How does a binder grip a helical surface where greasy side chains sit right beside charged ones? Covering the nonpolar parts pays, but any charge stripped of its water needs a new partner. That is the problem posed here by a SiaC family regulatory phosphoprotein domain-containing protein from Marivirga.

The target sequence: MFRMSGTHQRPTVVIDIEKGFFEISGSSIPENPMDVFTPIFDHLNRYMEDPCPVTELHFRLDYFNTSTSKLMLDMIHKMESIKEQNGKDVKIKWFYREADDDMMEIGEDFANLCRLPIEIIPYS

The starting binder, a nanobody: EVQLVESGGGLVQAGGSLRLSCAASGSIADDDLLGWYRQAPGKQRVVVASILTGGYTLYSNSVKGRFTISRDNAKNTVYLQMNSLKPEDTAVYYCWLFADIRGFYWGQGTQVTVSS

A model of the two together, with the target as the first chain:
């Protein structure tokens, strides 16, 4: 279990490699984006060597900057390689606040670049 | 705003090679993400190759060892070198560029047809 507690600039991150669960939530506008993402990618890269039968990736962000968006696409592409390389199931969920049409549309833009379906889910 | 134009597609015999080019209308930054996907008629689109953060490359199993993605930022161009082509590679190939939160860009595609 890996947990990074969020701030107003850094996301909350939860990684449970025993359950195959990855979640990024809150706000992500870090001044040093690799301070946030290096540990995430270290865990993900190691996890990809022996993934669980089902892997879940959840995005639950209120806002984020360009550097975060690029690293999120990296994560999605690595998740897709789990399905392709290992034949294991991967579920990607994009949560957005019901009134946030921009966040919904960004989630749909990511889905258009991805082979795996991304479930776009409103919440209140 | 960036426009992408693919070129280099065409008809080729199985075992042959093609090099696809994707010209961007603006500058490609070192930290921009890039890739190619393809779509055969009546099929879902398939990711082919990507250049990710730090220059890390990913390839689908079906093209590993045969295709090479590269970038030339001085020419604002992304390439896909396709060797040992198979009829299964027949598809429309699209490049994409991810530059910012709402900056997903992709082109109109270029047709690749591989005859047996």
């Amino acid at each position: 279990m890996f947990r990074m507690s969020g701030t107003h600039q850094r996301p909350t991150v939860v990684i449970d490699i025993e359950k195959g669960f990855f979640e990024i939530s809150g706000s992500s506008i870090p001044e040093n984006p690799m301070d946030v993402f290096t540990p995430i990618f270290d865990h993900l890269n190691r996890y990809m060597e022996d993934p669980c039968p089902v892997t879940e990736l959840h995005f639950r962000l209120d806002y984020f900057n360009t550097s975060t968006s690029k690293l999120m696409l990296d994560m999605i592409h690595k998740m897709e390689s789990i399905k392709e390389q290992n034949g294991k199931d991967v579920k990607i969920k994009w949560f957005y606040r019901e009134a946030d049409d921009d966040m919904m549309e960004i989630g749909e833009d990511f889905a258009n670049l991805c082979r795996l379906p991304i479930e776009i889910i409103p919440y209140s | 705003e960036v426009q992408l134009v693919e070129s280099g597609g065409g008809l080729v015999q199985a075992g042959g090679s093609l090099r696809l080019s994707c010209a961007a209308s603006g500058s490609i930054a070192d930290d921009d993400l890039l890739g190619w996907y393809r779509q055969a008629p009546g099929k879902q689109r398939v990711v082919v190759a990507s250049i990710l953060t730090g220059g890390y490359t990913l390839y689908s199993n079906s093209v590993k060892g045969r295709f090479t993605i590269s970038r030339d930022n001085a020419k604002n161009t992304v390439y896909l070198q396709m060797n040992s082509l198979k009829p299964e590679d027949t598809a429309v190939y699209y490049c994409w560029l991810f530059a910012d939160i709402r900056g997903f860009y992709w082109g109109q595609g270029t047709q690749v047809t591989v005859s047996s």

Residues are numbered sequentially along each chain, without an antibody numbering scheme. Nothing here is measured in a lab: every structure and every outcome comes from a prediction model. Each trial changes the binder and is compared with the best design so far, initially the starting nanobody, which the model cannot place on the target with confidence.

Trial 1 makes F98L and D100Y in the binder's third loop, CDR3. As far as predicted binding goes, the pair is detrimental. One position loses an aromatic ring, the other trades a charge for one, and the binder's placement stays uncertain.

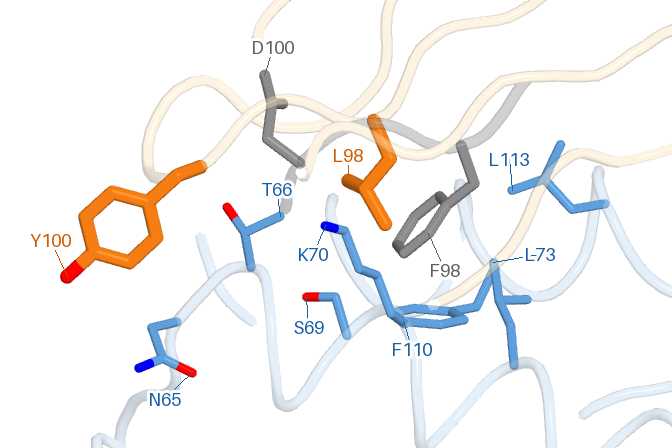
F98L and D100Y near target Thr66, Lys70 and Phe110, with old side chains gray, new ones orange and target residues blue. Here and below, any dashes link polar atoms that lie close in one sampled model; the text follows the consensus of the predictions, so the two can differ.

Trial 2 tries S50M in CDR2. In this model, it appears to leave the binder worse at binding the target. A small hydroxyl-bearing side chain becomes long and nonpolar, but there are no dependable contacts to explain the result.

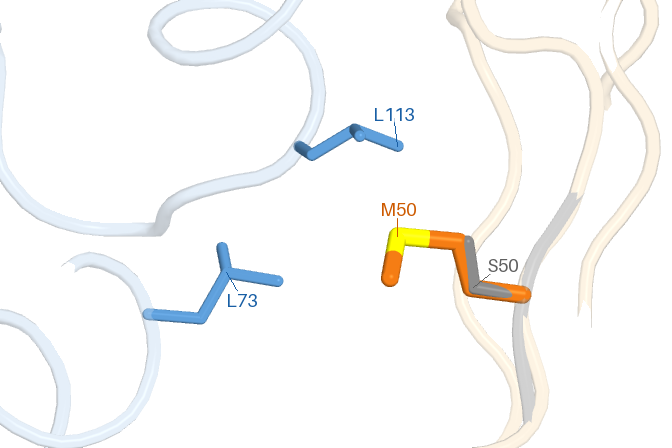
S50M with target Leu73 and Leu113, the old binder overlaid on the new pose.

Trial 3 is I101F in CDR3, and the predicted consequence for complex formation is a loss. Swapping a branched side chain for a larger, flat ring leaves the binder without a convincing site.

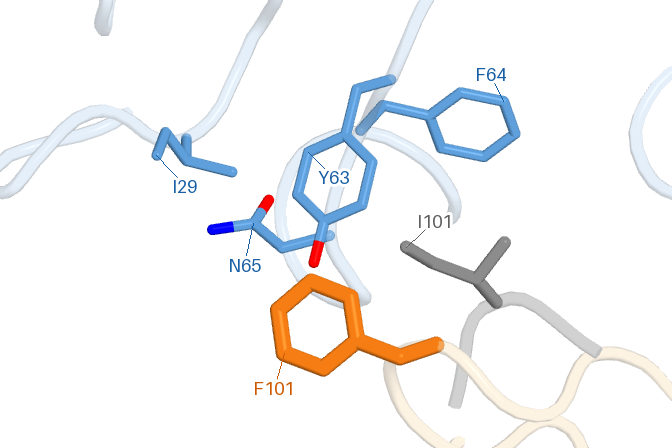
I101F with target Ile29, Tyr63 and Phe64, the old binder overlaid.

Trial 4 combines D31Y in CDR1 with T53R in CDR2, which is detrimental to modelled binding. Removing an acid and adding a base makes the loops more positive, yet the pose remains unresolved.

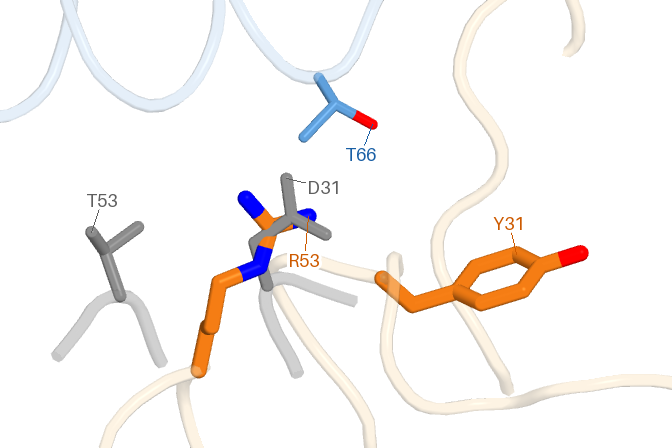
D31Y and T53R with target Thr66, the old binder overlaid.

Trial 5, L33D in CDR1, appears to make a poorer binder in the model. It replaces a greasy side chain with yet another acid, following the binder's Asp30, Asp31 and Asp32. No reliable interface emerges.

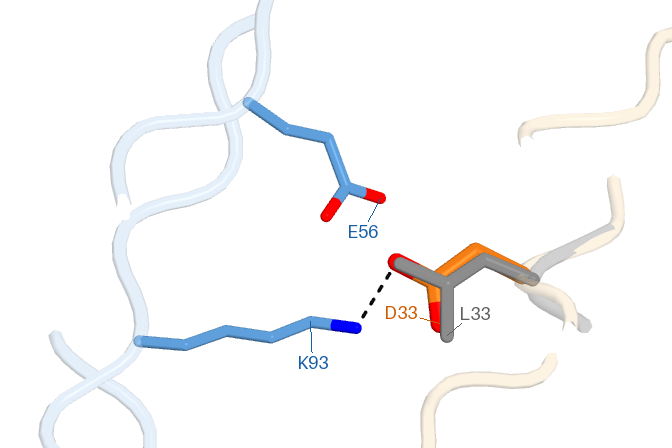
L33D with target Glu56 and Lys93, the old binder overlaid.

Trial 6 makes D31Q and D32N, for a predicted loss. These neutral amides can still hydrogen-bond but cannot form salt bridges. The docking is too uncertain to say whether that matters.

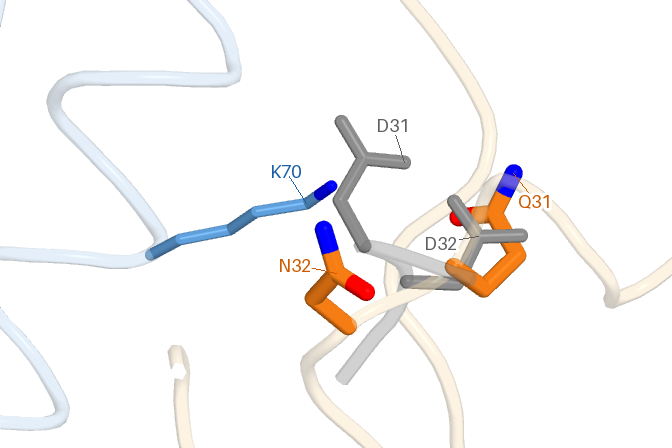
D31Q and D32N with target Lys70, the old binder overlaid.

Trial 7 pairs L33F with F104M, and computed binding suffers. CDR1 gains a ring while CDR3 gives one up for a flexible chain, with no trustworthy pose to interpret.

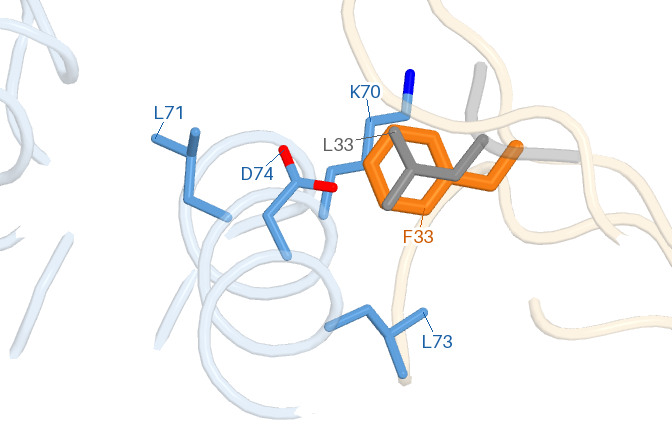
L33F beside target Lys70, Leu71, Leu73 and Asp74.

Trial 8 brings in L33Y and L52F, which appear to leave the modelled binder worse off. Turning these CDR1 and CDR2 leucines into aromatics adds bulk without settling where the binder sits.

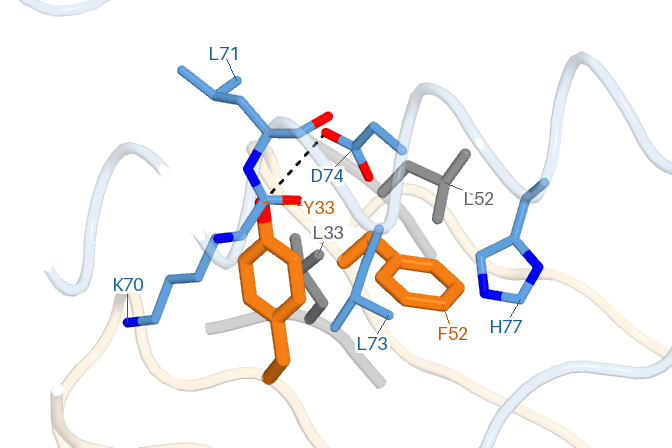
L33Y and L52F beside target Lys70, Leu73, Asp74 and His77.

Trial 9 makes T53I and R102K, and the predicted result is a loss. CDR2 sheds a hydroxyl, and CDR3 keeps its positive charge on a different side chain. The placement is again unclear, and the starting nanobody remains the best design so far.

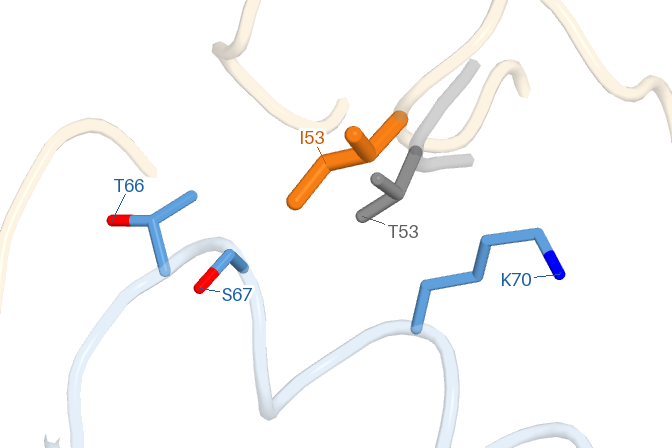
T53I with target Thr66, Ser67 and Lys70, the old binder overlaid.

Trial 10 is Y56F in CDR2. For predicted binding, it is strongly beneficial. Where the tyrosine version had no secure placement, the binder now docks with its Phe56 against the target's Asn45 and Lys78. The only difference is a hydroxyl, which is costly to bury without a partner, so a plain ring may settle more easily against the surface. That is an inference, since there is no earlier interface to compare. Y56F is carried forward.

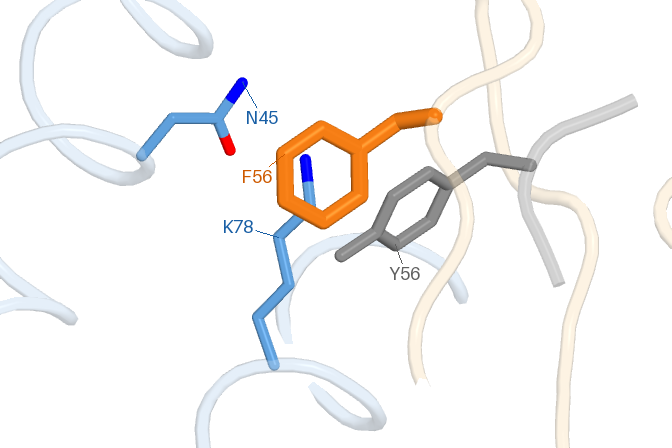
Y56F beside target Asn45 and Lys78.

Trial 11 adds L58N in CDR2 and G103N in CDR3. In this model, they appear to leave the binder much better at binding the target. The binder's Leu58 lay against target Lys78 and Ser81. Asn58 keeps Lys78, reaches Phe41 and hydrogen-bonds to Asp74, something leucine's side chain cannot do. Position 103 makes no consistent target contact before or after.

The pose also shifts. Binder Asp31 trades side-by-side contact with target Lys70 for a backbone hydrogen bond, and the framework's Tyr37 now leans on and hydrogen-bonds to target His77. Binder Asp32 loses its salt bridge to Lys70, and Leu33 leaves target Leu73. Better pairing of polar groups is a plausible explanation, though neither change is tested alone. Both are kept.

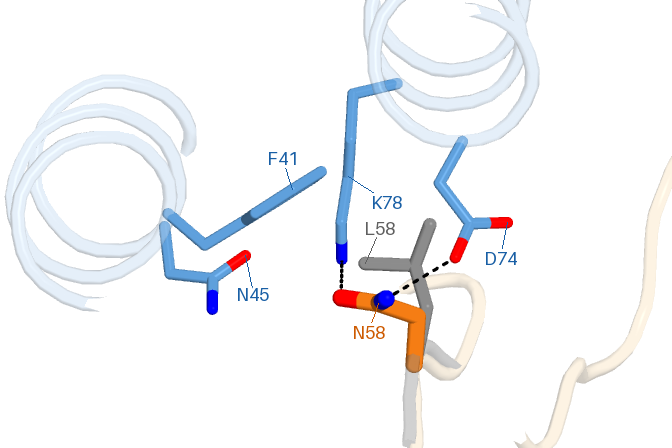
L58N with target Phe41, Asn45, Asp74 and Lys78, the old binder overlaid.

Trial 12 tries A99P in CDR3, at a predicted cost to complex formation. Alanine and proline both only graze target Thr66 and Lys70, so the contacts do not explain it. Proline restricts the backbone and removes an amide hydrogen, which may disturb the loop.

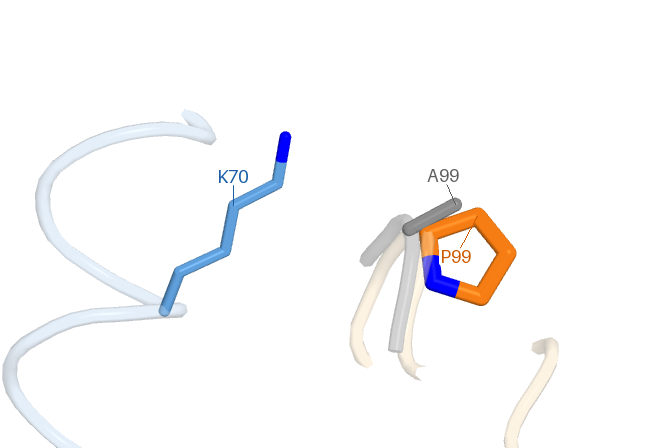
A99P beside target Lys70.

Trial 13 makes F98Q and D100F, a strongly detrimental pair for modelled binding. The binder's Phe98 rested on target Ser69, Lys70 and Leu73, while Asp100 only brushed Thr66. After the swap, the model can no longer place the binder reliably. Losing a well-seated ring to a polar amide is the likelier cause, but the new phenylalanine may contribute.

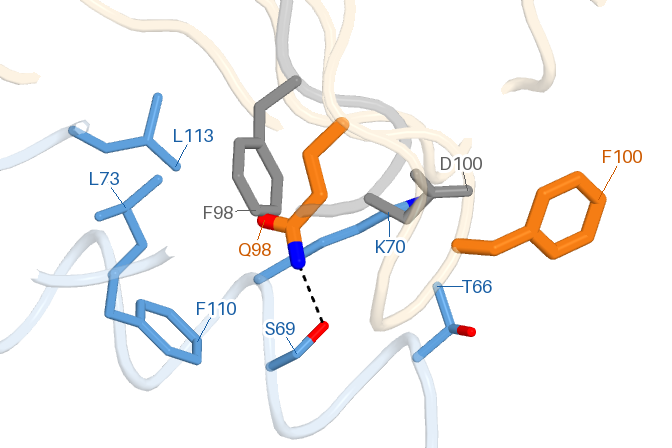
F98Q and D100F with target Thr66, Ser69, Lys70, Leu73 and Phe110.

Trial 14, F98I with I101L, appears to leave the binder far worse in the model. Besides the contacts of Phe98, this puts at stake those of binder Ile101 with target Asp109, Phe110 and Leu113, and the pose becomes uncertain. Both replacements are hydrophobic, which suggests that shape matters as well as greasiness at one or both positions.

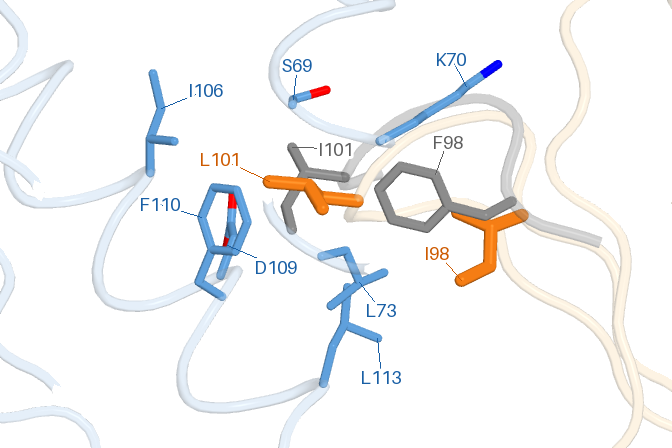
F98I and I101L with target Lys70, Leu73, Asp109, Phe110 and Leu113.

Trial 15 is D100L alone, and the computed consequence is a loss. Leucine sits more fully against target Thr66 than the aspartate did, so more contact is not automatically better. Perhaps this position prefers a side chain comfortable in water, which would fit the earlier tyrosine and phenylalanine, although those came with other changes.

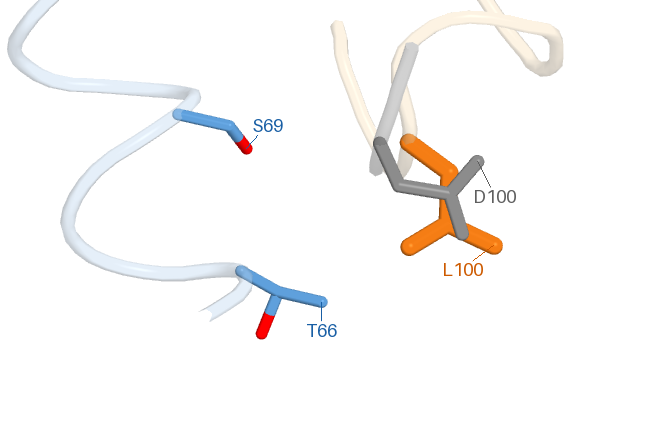
D100L beside target Thr66 and Ser69.

Trial 16 makes I28V in CDR1 and I101V in CDR3. As far as predicted binding goes, this is beneficial. Position 28 has no lasting target contact in either form. Binder Val101 keeps the isoleucine's partners, target Asp109, Phe110 and Leu113, and binder Phe98 now reaches Phe110 too. Valine is a carbon smaller and still branches next to the backbone, so it may let CDR3 nestle closer. The two changes are not separated, and both go into the best design so far.

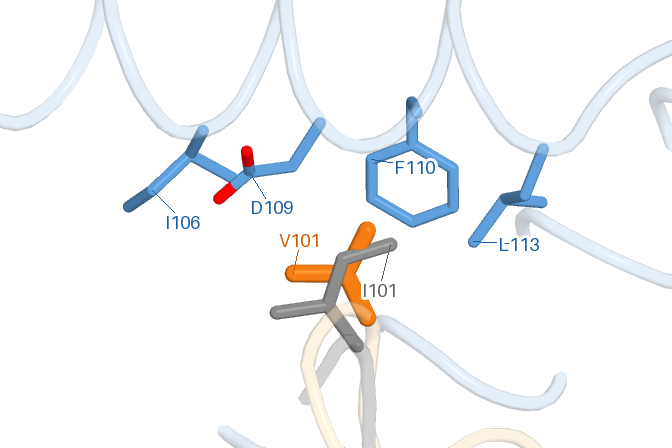
I101V beside target Ile106, Asp109, Phe110 and Leu113.

Trial 17 combines L52R and F98Y, which appear to weaken modelled binding. The binder's Leu52 touched target Lys70 and Leu71. Arg52 stays against Lys70, hydrogen-bonds to its backbone and forms a salt bridge with Asp74, but it loses Leu71, as does binder Phe56. Tyr98 gains a hydrogen bond to target Ser69 and gives up Phe110. The new polar bonds seem not to repay the lost hydrophobic contact, though the blame cannot be divided.

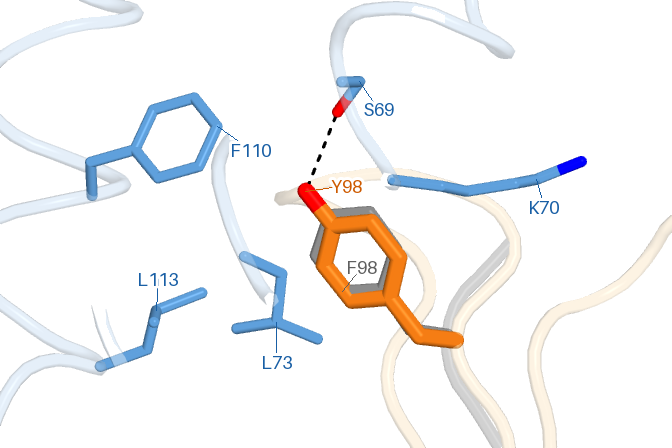
F98Y beside target Ser69, Lys70, Leu73, Phe110 and Leu113.

Trial 18 is S50G, and the predicted consequence is a large loss. The binder's Ser50 hydrogen-bonded to target Asp74, and glycine has no side chain to do so. Other contacts rearrange: binder Leu52 moves from target Leu71 to Asp74, and binder Phe56 loses Phe41 and Leu71. New contacts from binder Thr53 to target Phe37, and from the backbone of binder Asn61 to target Gln85, do not compensate. The hydroxyl probably both satisfies Asp74 and holds CDR2 in position, a job the methionine tried earlier could not do either.

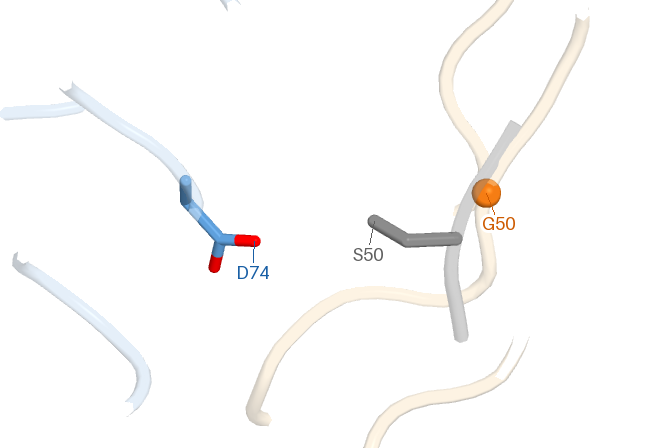
S50G beside target Asp74.

Trial 19 pairs L33Y with R102N, to the detriment of computed binding. Like the leucine, binder Tyr33 lies against target Lys70 and Asp74, and it adds contact with Leu73 and hydrogen bonds to Asp74 and His77. Elsewhere, binder Asp32 regains its salt bridge to Lys70, Leu52 meets target Phe41, and Phe56 meets target Thr38. However, the binder's Ser50 loses its bond to Asp74, and Leu52 and Phe56 both leave Leu71. Binder Arg102 formed salt bridges with target Glu105 and Asp109, whereas Asn102 hardly reaches Asp109. Either the displaced CDR2 or the missing charge could account for the result.

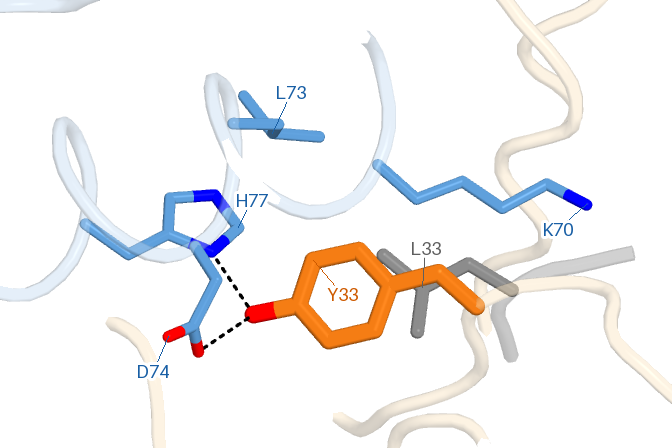
L33Y beside target Lys70, Leu73, Asp74 and His77.

The best design overall comes from trial 16 and carries I28V, Y56F, L58N, I101V and G103N. It is predicted to bind far better than the start, with a confidently modelled interface.

Its sequence: EVQLVESGGGLVQAGGSLRLSCAASGSVADDDLLGWYRQAPGKQRVVVASILTGGFTNYSNSVKGRFTISRDNAKNTVYLQMNSLKPEDTAVYYCWLFADVRNFYWGQGTQVTVSS

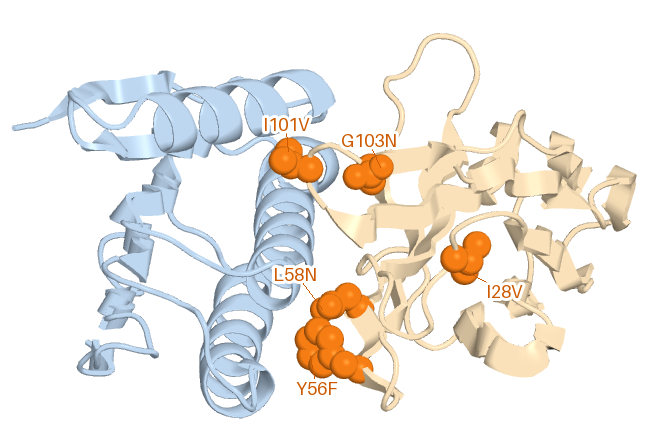
The whole final complex, with the target pale blue, the binder pale orange and side chains that differ from the start as orange spheres.

So what does this target want? The predictions favor nonpolar side chains on either side of a polar center. On one side, binder Phe56 covers target Met34, Phe41 and Leu71, helped at Leu71 by Leu52. On the other, Phe98, a compact Val101 and Phe104 share the patch formed by target Leu73, Phe110 and Leu113, with Trp96 lying against Leu73 and His77.

Between them, the predictions favor small, neutral hydrogen-bonding side chains: binder Ser50 and Asn58 both pair with target Asp74, and Asn58 also bonds to Lys78. Binder Leu33 lies against Lys70 and Asp74, and the framework helps, with Tyr37 and Val47 at target His77 and Val46 at Glu84. Opposite charges complete the interface, binder Asp31 with target Lys70 and binder Arg102 with target Glu105 and Asp109.

The predictions argue against a ring hydroxyl at binder position 56, losing the serine at 50, proline at 99 and leucine at 100. Every design that replaces Leu33, Leu52, Phe98 or Arg102 also fares worse, though mostly alongside another change. In this model, an added hydrogen bond or salt bridge is a poor trade when it comes with lost contact at the target's Leu71 or Phe110.